# Nanobody Mutations Against bL21, Round by Round

The target is the large ribosomal subunit protein bL21.

Target sequence (bL21): MSYAIVQISGKQYKVSEGDKITVARLEAEEGETVKITDVLLASNGTDVKIGEPLVAGAEVSIRITEHNRAPKIRVAKFKSKSKYRKVNGHKQLQTLVEVIKIKA

Starting nanobody, the binder, numbered sequentially: QVQLQESGGGLVQAGGSLRLSCAASGTDLSINITGWYRQAPGKEREFVATIISDGSTLYADSVKGRFTISRDNAKNTVYLQMNSLKPEDTAVYYCAVHDLDDYLRGRISLYWGQGTQVTVSS

Folding the sequences together gives this model.
């Protein structure tokens, strides 16, 4: 049975095909399939490939099931370097996904 | 600077136990992926066990039921409890961490310890 450890939005998830997990909000639309290439470890059930730092050629396909539709909020309280990141002003910005395929 | 220091290796009779420790500085093991890997002479490095931020664990089939990975967040240390040791477990054991070295960009770096020798005699 295939499994992987992936990183999505700074958090790690242990996933197997068919899993339904909640992750940080993704930009893709509901019903869309997204390929995750930040794969840190992957197994096809017999061999385990270890990322150095990522497993080359590995990907995990997830289907977007549902978004939390909270409105986006822009907070203009930063001057320079903070423009590189958004301060989290949205509560429960989450996406429910289904793990469709693990290509190890 | 991320540094990992393994300890706890040694010589043990088959059937015995050892506990390895991986103490870290410059990285927070409670939010990163930490794993144990091993390499016997003339062989490729192989995966042994890993623990992720939420405490979930994975094990290589060859060690399931015999080895247990755990983490002490207060000590920033990951452990590998090795029971029912076999001569084929003989190897240098390394800990490694996949660390988020650029929070804003999500970039991941891999850091290795120096290794600790485990020798299991028959």
């Amino acid at each position: 049975m295939s499994y992987a450890i992936v990183q999505i939005s700074g958090k790690q998830y242990k996933v197997s095909e068919g899993d339904k997990i909640t992750v940080a909000r993704l930009e893709a639309e509901e019903g869309e399939t997204v390929k995750i290439t930040d794969v840190l470890l992957a197994s096809n059930g017999t061999d385990v490939k270890i990322g150095e730092p990522l497993v080359a050629g590995a990907e995990v396909s997830i289907r977007i099931t549902e978004h939390n539709r909270a409105p986006k909020i822009r907070v203009a309280k930063f001057k320079s370097k903070s423009k590189y990141r958004k301060v989290n002003g949205h509560k429960q910005l989450q996406t429910l996904v289904e793990v469709i395929k693990i290509k190890a | 600077q991320v540094q990992l220091q393994e300890s706890g290796g040694g010589l043990v009779q088959a059937g015995g136990s050892l506990r390895l420790s991986c103490a870290a500085s410059g990285t927070d093991l409670s939010i990163n992926i930490t794993g144990w890997y091993r390499q016997a002479p003339g062989k490729e490095r192989e995966f042994v066990a890993t623990i992720i931020s939420d405490g979930s664990t994975l094990y290589a089939d060859s060690v399931k039921g015999r080895f247990t990975i755990s983490r002490d967040n207060a000590k920033n240390t990951v452990y590998l409890q090795m029971n029912s040791l076999k001569p084929e477990d003989t190897a240098v054991y390394y800990c490694a961490v996949h660390d988020l070295d650029d929070y804003l960009r999500g970039r991941i770096s891999l850091y290795w310890g120096q290794g600790t020798q485990v020798t299991v005699s028959s």

Everything described here, structures and outcomes alike, is computed by a structural model and is likely but unverified; none of it has been measured.

1. Suppose someone swapped in L100->I on the binder. Would that be an upgrade for binding? L100 sits in CDR3, where it only grazes the target's Q7.

Prediction: No, more of a wash. I100 now packs against the target's Q7 and Q12, the backbone of the binder's S53 gains a hydrogen bond to Q12, and I108 reaches P53. Leucine and isoleucine are equally greasy and nearly the same size, which may be why the extra contacts bring no clear gain. The parent sequence keeps L100.

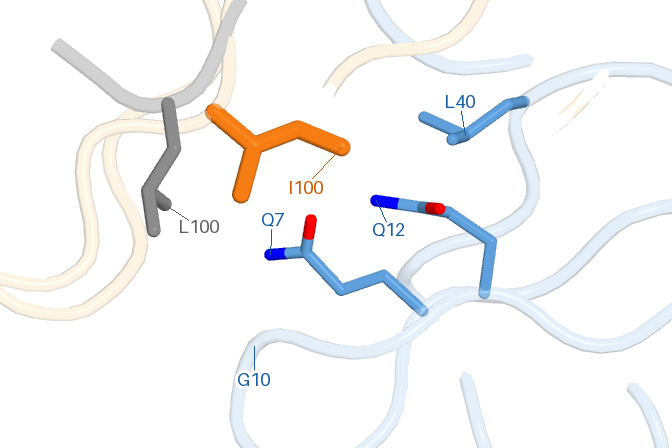
L100->I in close-up, with the old side chain in gray, the new one in orange, and target residues Q7, G10, Q12 and L40 in blue. These views use one predicted model apiece and draw its polar contacts as dashes; only those that persist from model to model count as bonds in the text.

2. Determine whether the S109->N variant retains, exceeds, or falls short of the binding of the parent sequence. S109 is a CDR3 residue that makes only slight contact with the target's P53.

Prediction: Exceeds it. N109 still makes only slight contact with P53, and no other contact is seen to change, so the contacts don't explain the gain. The mutation is carried forward, and the parent sequence now has N109.

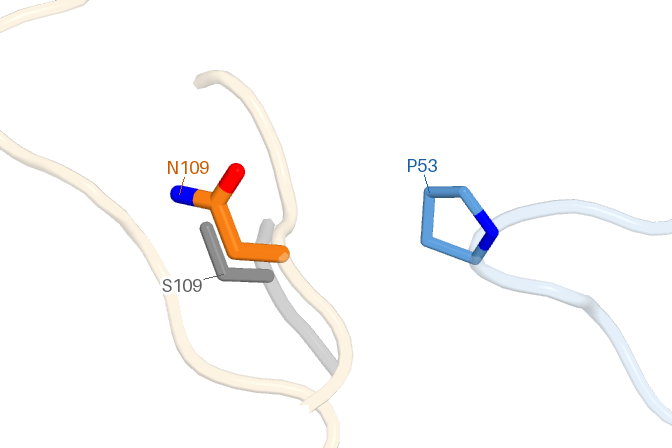
S109->N in close-up, beside target residue P53.

3. Is binding to the target preserved in the N32->L variant? N32, in CDR1, lightly touches the target's Q12.

Prediction: No, it's reduced. L32 touches Q12 just as lightly, but the neighbors change: I52 loses its packing on the target's Y13, and S53 loses its side-chain hydrogen bond to Q12. W112 picks up I50 in return. Replacing a polar side chain with a greasy one next to polar Q12 probably doesn't help. N32 stays.

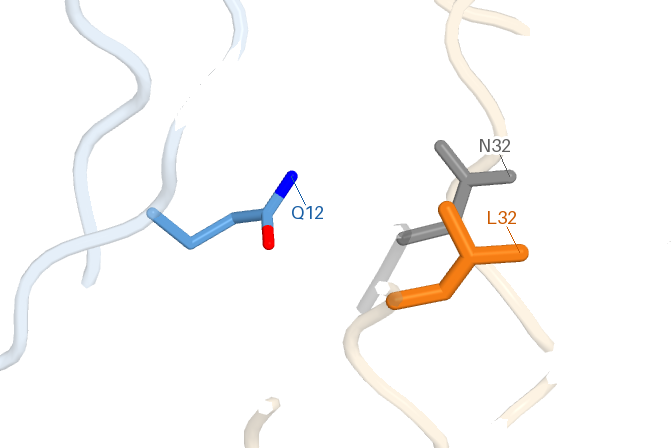
N32->L in close-up, beside target residue Q12.

4. I'm deciding whether to order the S53->T variant of this binder. Does it bind the target better or worse than the parent sequence? S53, in CDR2, makes a side-chain hydrogen bond to the target's Q12.

Prediction: Worse; binding drops. T53 keeps the hydrogen bond to Q12, and L100 gains packing there. However, I33 loses its packing on the target's I5 and L40, and I52 loses Q12. Threonine is serine plus a methyl group, and that extra bulk may be what disturbs the neighbors. S53 stays.

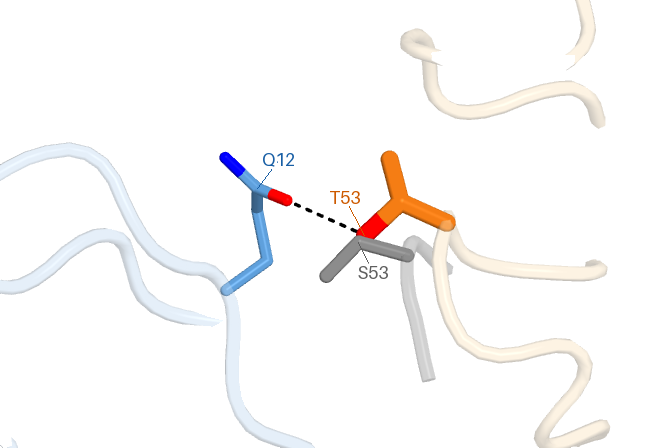
S53->T in close-up, beside target residue Q12.

5. How would binding to the target shift if the binder took on I108->L? I108, in CDR3, packs against the target's Q7 and L40.

Prediction: It would likely weaken. L108 holds on to Q7 but trades L40 for P53, while nearby L110 gives up its own packing on P53. The two side chains are equally greasy, so the difference probably lies in shape. I108 stays.

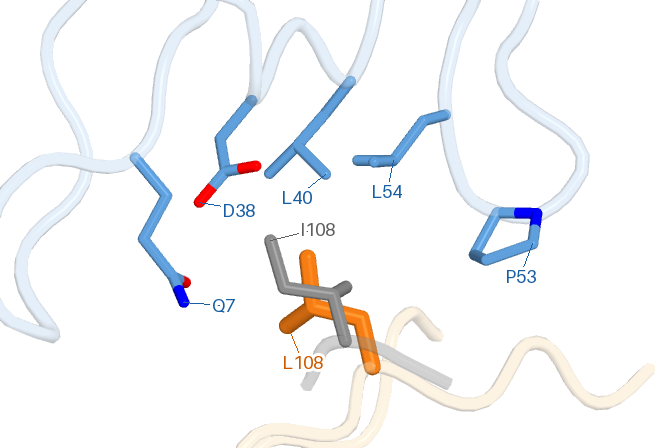
I108->L in close-up, with target residues Q7, D38, L40, P53 and L54.

6. Suppose someone swapped in I108->V. Would that be an upgrade for binding? This is the same CDR3 isoleucine, packed on the target's Q7 and L40.

Prediction: No, a downgrade. The model settles on no reliable pose for this variant, so its contacts can't be read. Valine is one carbon smaller than isoleucine, and it may simply fill less of the space beside L40. I108 stays again.

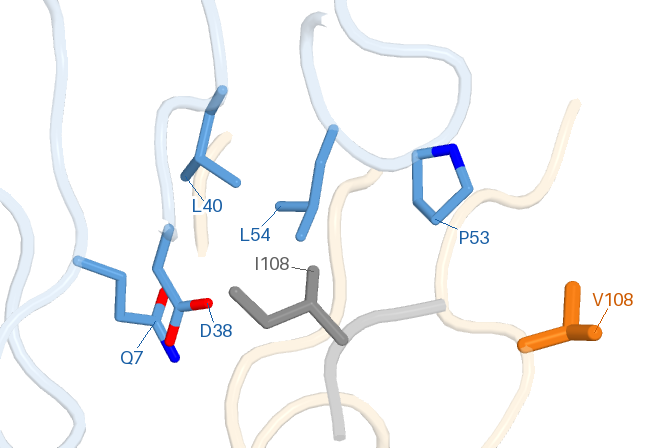
I108->V in close-up, laid onto the earlier design's pose, with target residues Q7, D38, L40, P53 and L54.

7. Determine whether the T50->I, I52->T, T57->P variant retains, exceeds, or falls short of the binding of the parent sequence. All three positions are in CDR2. T50 brushes the target's I5, I52 packs on I5, Q12 and Y13, and the side chain of T57 brushes K14.

Prediction: Falls far short of it. With no dependable pose, there are no new contacts to read. One plausible cost is at position 52, where a small polar threonine replaces a greasy side chain, but the three mutations came together and the blame can't be divided. All three are dropped.

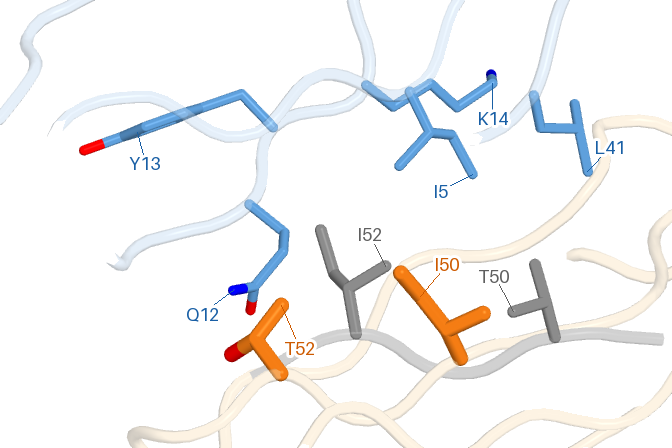
T50->I and I52->T in close-up, with target residues I5, Q12, Y13, K14 and L41.

8. Is binding to the target preserved in the L110->D variant? L110, in CDR3, packs against the target's E52 and P53.

Prediction: No, it's sharply reduced, and the model finds no pose it trusts. The likely reason is charge: aspartate is negative, and so is the target's E52, so a greasy contact gives way to probable repulsion. L110 stays.

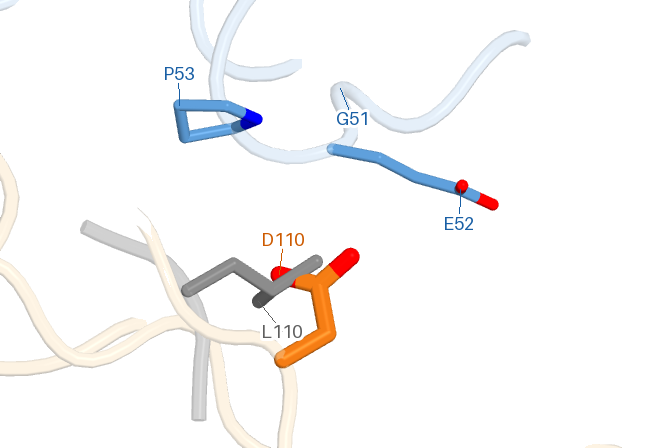
L110->D in close-up, with target residues G51, E52 and P53.

9. I'm deciding whether to order the I52->V variant of this binder. Does it bind the target better or worse than the parent sequence? I52, in CDR2, packs on the target's I5, Q12 and Y13.

Prediction: Worse; binding drops. V52 keeps I5 and Q12 but no longer packs on Y13, though S56 gains some packing on K14. Valine is greasy but shorter, which probably explains the lost reach. I52 stays.

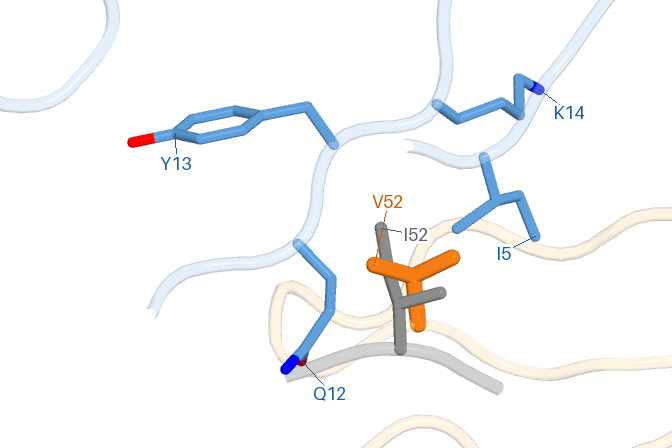
I52->V in close-up, with target residues I5, Q12, Y13 and K14.

10. How would binding to the target shift if the binder took on I52->H? The starting point is the same: I52 packed on the target's I5, Q12 and Y13.

Prediction: It would likely weaken, and by a lot. No trustworthy pose comes out of the model. Histidine is a polar ring, probably a poor substitute for a greasy side chain facing I5. I52 stays.

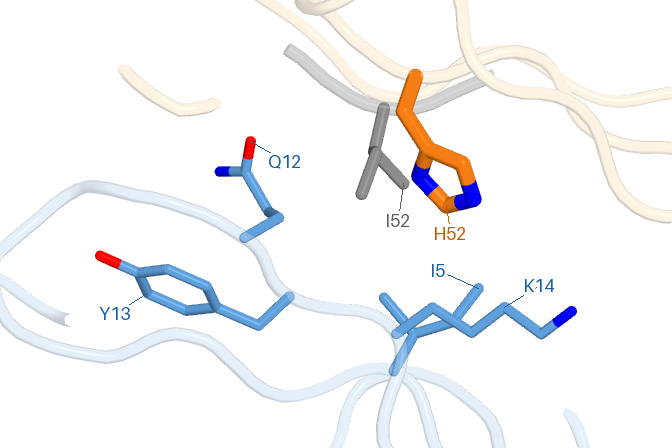
I52->H in close-up, with target residues I5, Q12, Y13 and K14.

11. Suppose someone swapped in I52->V, L58->E and L110->E together. Would that be an upgrade for binding? In the binder, I52 packs on the target's I5, Q12 and Y13; L58, also in CDR2, packs on Y3, I5 and K14; and L110, in CDR3, packs on E52 and P53.

Prediction: No, a severe downgrade, again without a usable pose. I52->V alone already lowered predicted binding, and E110 would put a negative charge by the target's negative E52. The separate effect of L58->E can't be told from this round. All three are dropped.

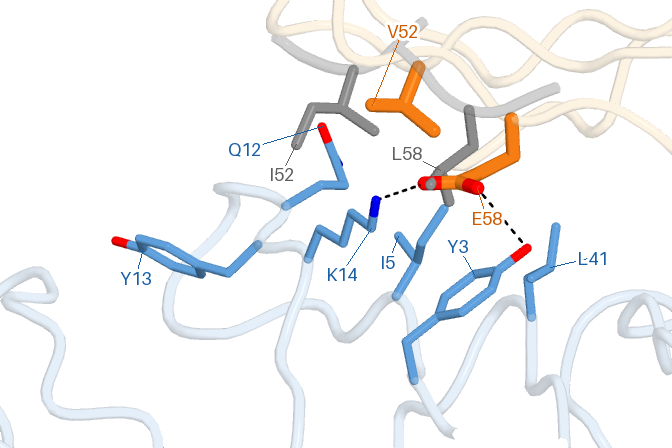
I52->V and L58->E in close-up, with target residues Y3, I5, Q12, Y13, K14 and L41.

12. Determine whether the I33->M variant retains, exceeds, or falls short of the binding of the parent sequence. I33, in CDR1, packs on the target's I5 and L40.

Prediction: Exceeds it by a wide margin. M33 packs on I5, Q12, L40 and L41, and L58 gains L41 as well. Methionine is longer and flexible while still greasy, which probably lets it cover more of this surface. The parent sequence now has M33 along with N109.

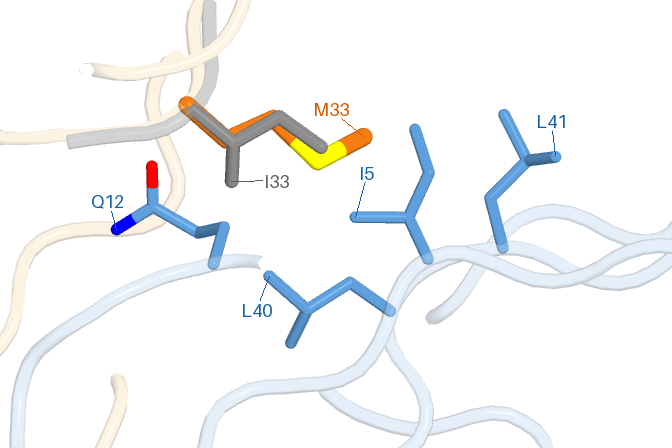
I33->M in close-up, with target residues I5, Q12, L40 and L41.

13. Is binding to the target preserved in the T50->D, L58->Y, N109->G variant? T50 brushes the target's I5 and L41, L58 packs on Y3, K14 and L41, and N109 brushes P53.

Prediction: No, it's drastically reduced. The binder shifts its pose. Y58 keeps only K14, M33 loses L41, I52 loses Y13, and T57 loses its backbone hydrogen bond to K14. D50 sets a charge beside greasy I5 and L41, a likely cost, but the three changes can't be separated. All are dropped.

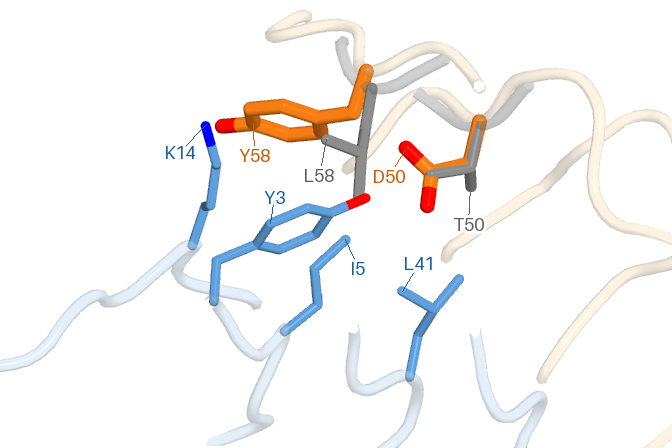
T50->D and L58->Y in close-up, with target residues Y3, I5, K14 and L41.

14. I'm deciding whether to order the I52->L, L58->E, D101->G variant of this binder. Does it bind the target better or worse than the parent sequence? I52 packs on the target's I5, Q12 and Y13; L58 packs on Y3, K14 and L41; D101, in CDR3, has no steady contact with the target.

Prediction: Better; binding improves. E58 forms a salt bridge with K14 and still packs on Y3 and K14, while L52 keeps I5 and Q12. There are losses too: M33 lets go of L41, and T57 gives up its backbone hydrogen bond to K14. Opposite charges meeting at K14 probably help, though no single mutation can claim the gain. The parent sequence now carries L52, E58 and G101 too.

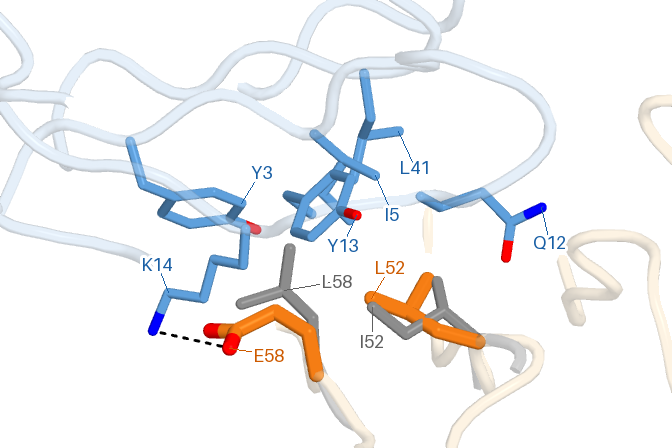
I52->L and L58->E in close-up, with target residues Y3, I5, Q12, Y13, K14 and L41.

15. How would binding to the target shift if the binder took on I31->M, N32->V and L52->T? In CDR1, the backbone of I31 hydrogen-bonds to the target's Q12 and N32 brushes Q12; in CDR2, L52 packs on I5 and Q12.

Prediction: It would likely weaken severely. M31 loses the backbone hydrogen bond and merely brushes G10 and Q12. T52 still packs on I5 and Q12, and I108 gains L54. The lost hydrogen bond and the less greasy residue at 52 are both plausible causes, not separable here. The parent sequence is unchanged.

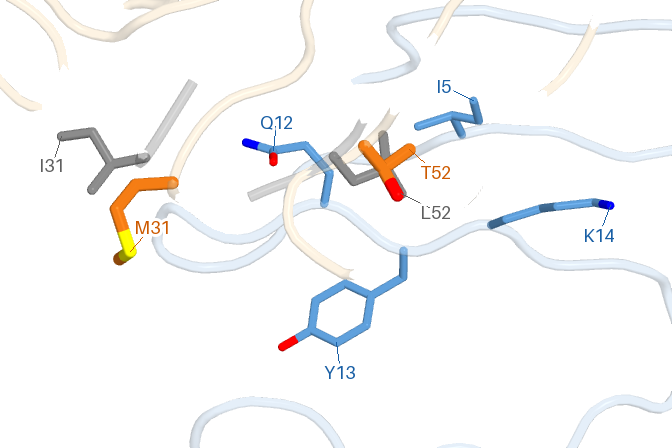
I31->M and L52->T in close-up, with target residues I5, Q12, Y13 and K14.

16. Suppose someone swapped in L52->F. Would that be an upgrade for binding? L52 packs on the target's I5 and Q12.

Prediction: No, a major downgrade, with no pose clear enough to read. Phenylalanine is greasy, so polarity isn't the issue; its bulky, rigid ring may not fit where leucine does. L52 stays.

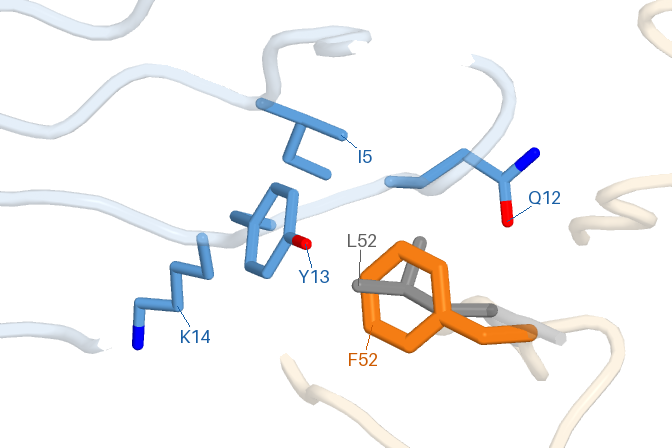
L52->F in close-up, with target residues I5, Q12, Y13 and K14.

17. Determine whether the N109->K variant retains, exceeds, or falls short of the binding of the parent sequence. N109, in CDR3, just touches the target's P53.

Prediction: Retains it. K109 touches P53 no more firmly than N109 did. With so little contact, the added positive charge probably finds no partner. N109 stays.

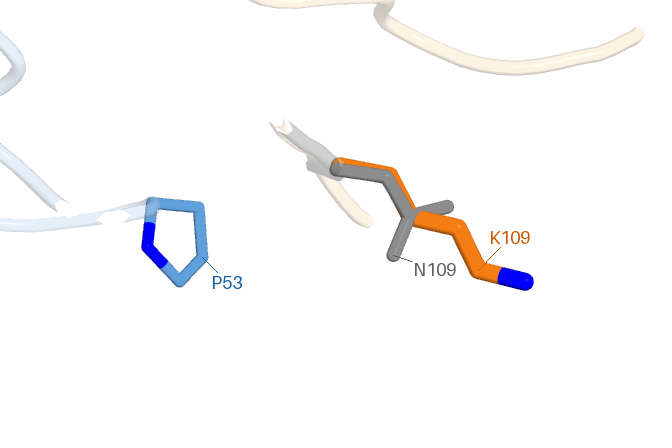
N109->K in close-up, beside target residue P53.

18. Is binding to the target preserved in the I108->L variant? This mutation returns on a changed parent sequence, where I108 packs on the target's Q7, D38 and L40.

Prediction: Yes, essentially preserved. L108 keeps Q7 and D38 but loses L40. In the earlier parent sequence the same mutation lowered predicted binding, so its cost seems to depend on the surrounding residues. I108 stays.

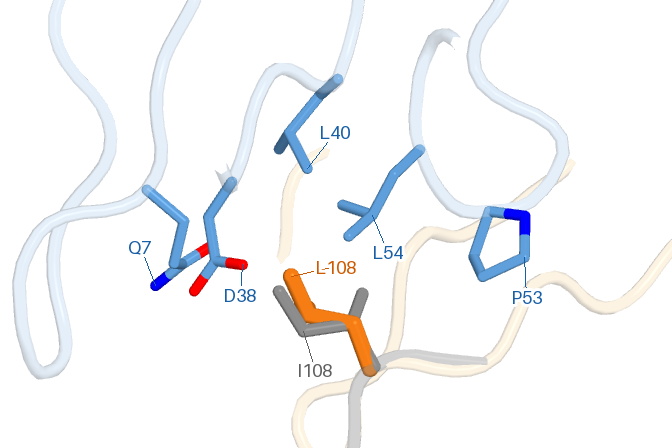
I108->L in close-up, with target residues Q7, D38, L40, P53 and L54.

19. I'm deciding whether to order the M33->T, S53->Y, I108->L variant of this binder. Does it bind the target better or worse than the parent sequence? M33 packs on the target's I5, Q12 and L40; S53 hydrogen-bonds to Q12 through both backbone and side chain; I108 packs on Q7, D38 and L40.

Prediction: Much worse; binding falls steeply, and no pose is reliable. I108->L alone was neutral on this parent sequence, so the trouble probably involves the other two: a short polar threonine for a long greasy methionine, or a bulky tyrosine for a small serine. All three are dropped.

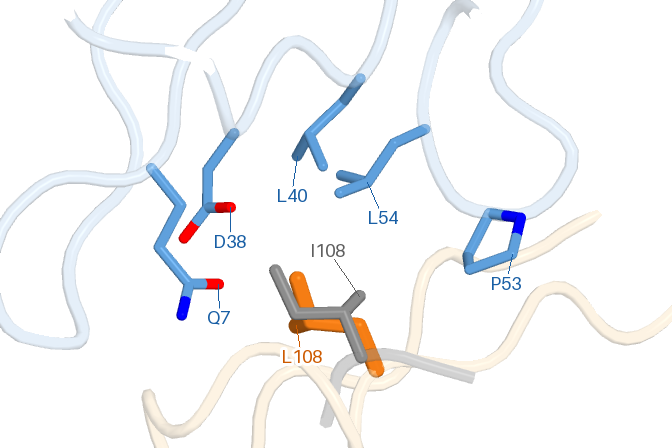
I108->L in close-up, with target residues Q7, D38, L40, P53 and L54.

The best design is therefore the parent sequence set in round 14, predicted to bind far better than the starting nanobody. It carries I33->M, I52->L, L58->E, D101->G and S109->N: QVQLQESGGGLVQAGGSLRLSCAASGTDLSINMTGWYRQAPGKEREFVATILSDGSTEYADSVKGRFTISRDNAKNTVYLQMNSLKPEDTAVYYCAVHDLGDYLRGRINLYWGQGTQVTVSS

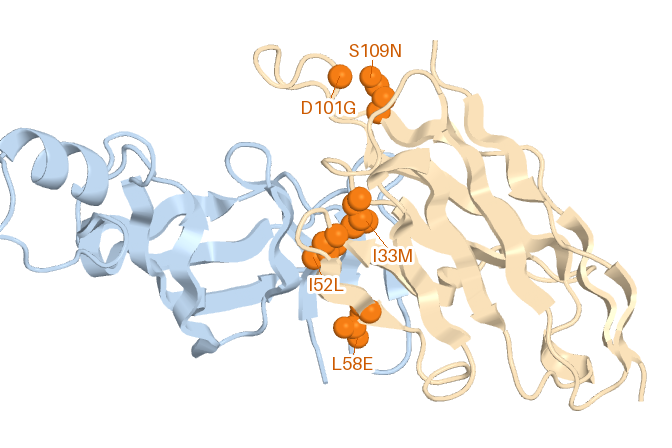
The whole final complex, with the target in pale blue, the binder in pale orange, and the side chains that differ from the start as orange spheres.

What does this target want from a binder? The predictions favor greasy side chains of the right size over the patch formed by the target's I5, Q12 and L40. Position 33 favors a long, flexible methionine. Position 52 favors isoleucine or leucine; valine is predicted to be weaker, histidine and phenylalanine much weaker, and threonine appears only in failed combinations. At 108, isoleucine is the safe choice: valine costs predicted binding, and leucine ranges from costly to neutral depending on its surroundings.

Polar Q12 favors a small serine at 53, which can hydrogen-bond to it, and asparagine rather than leucine at 32. The backbone hydrogen bond from I31 looks worth keeping, though it was disturbed only alongside other changes.

Near K14, glutamate at 58 is a promising partner, but it appears in one improved combination and one failed one, so its own effect remains open. Near E52 and P53, position 110 favors greasy leucine and should avoid negative charge. Position 109 favors asparagine over serine for reasons the contacts don't show, and tolerates lysine. The framework residues Y37 and F47 pack on the target's I50, with F47 also covering L41 and V48; neither was varied, so the predictions give no grounds for changing them.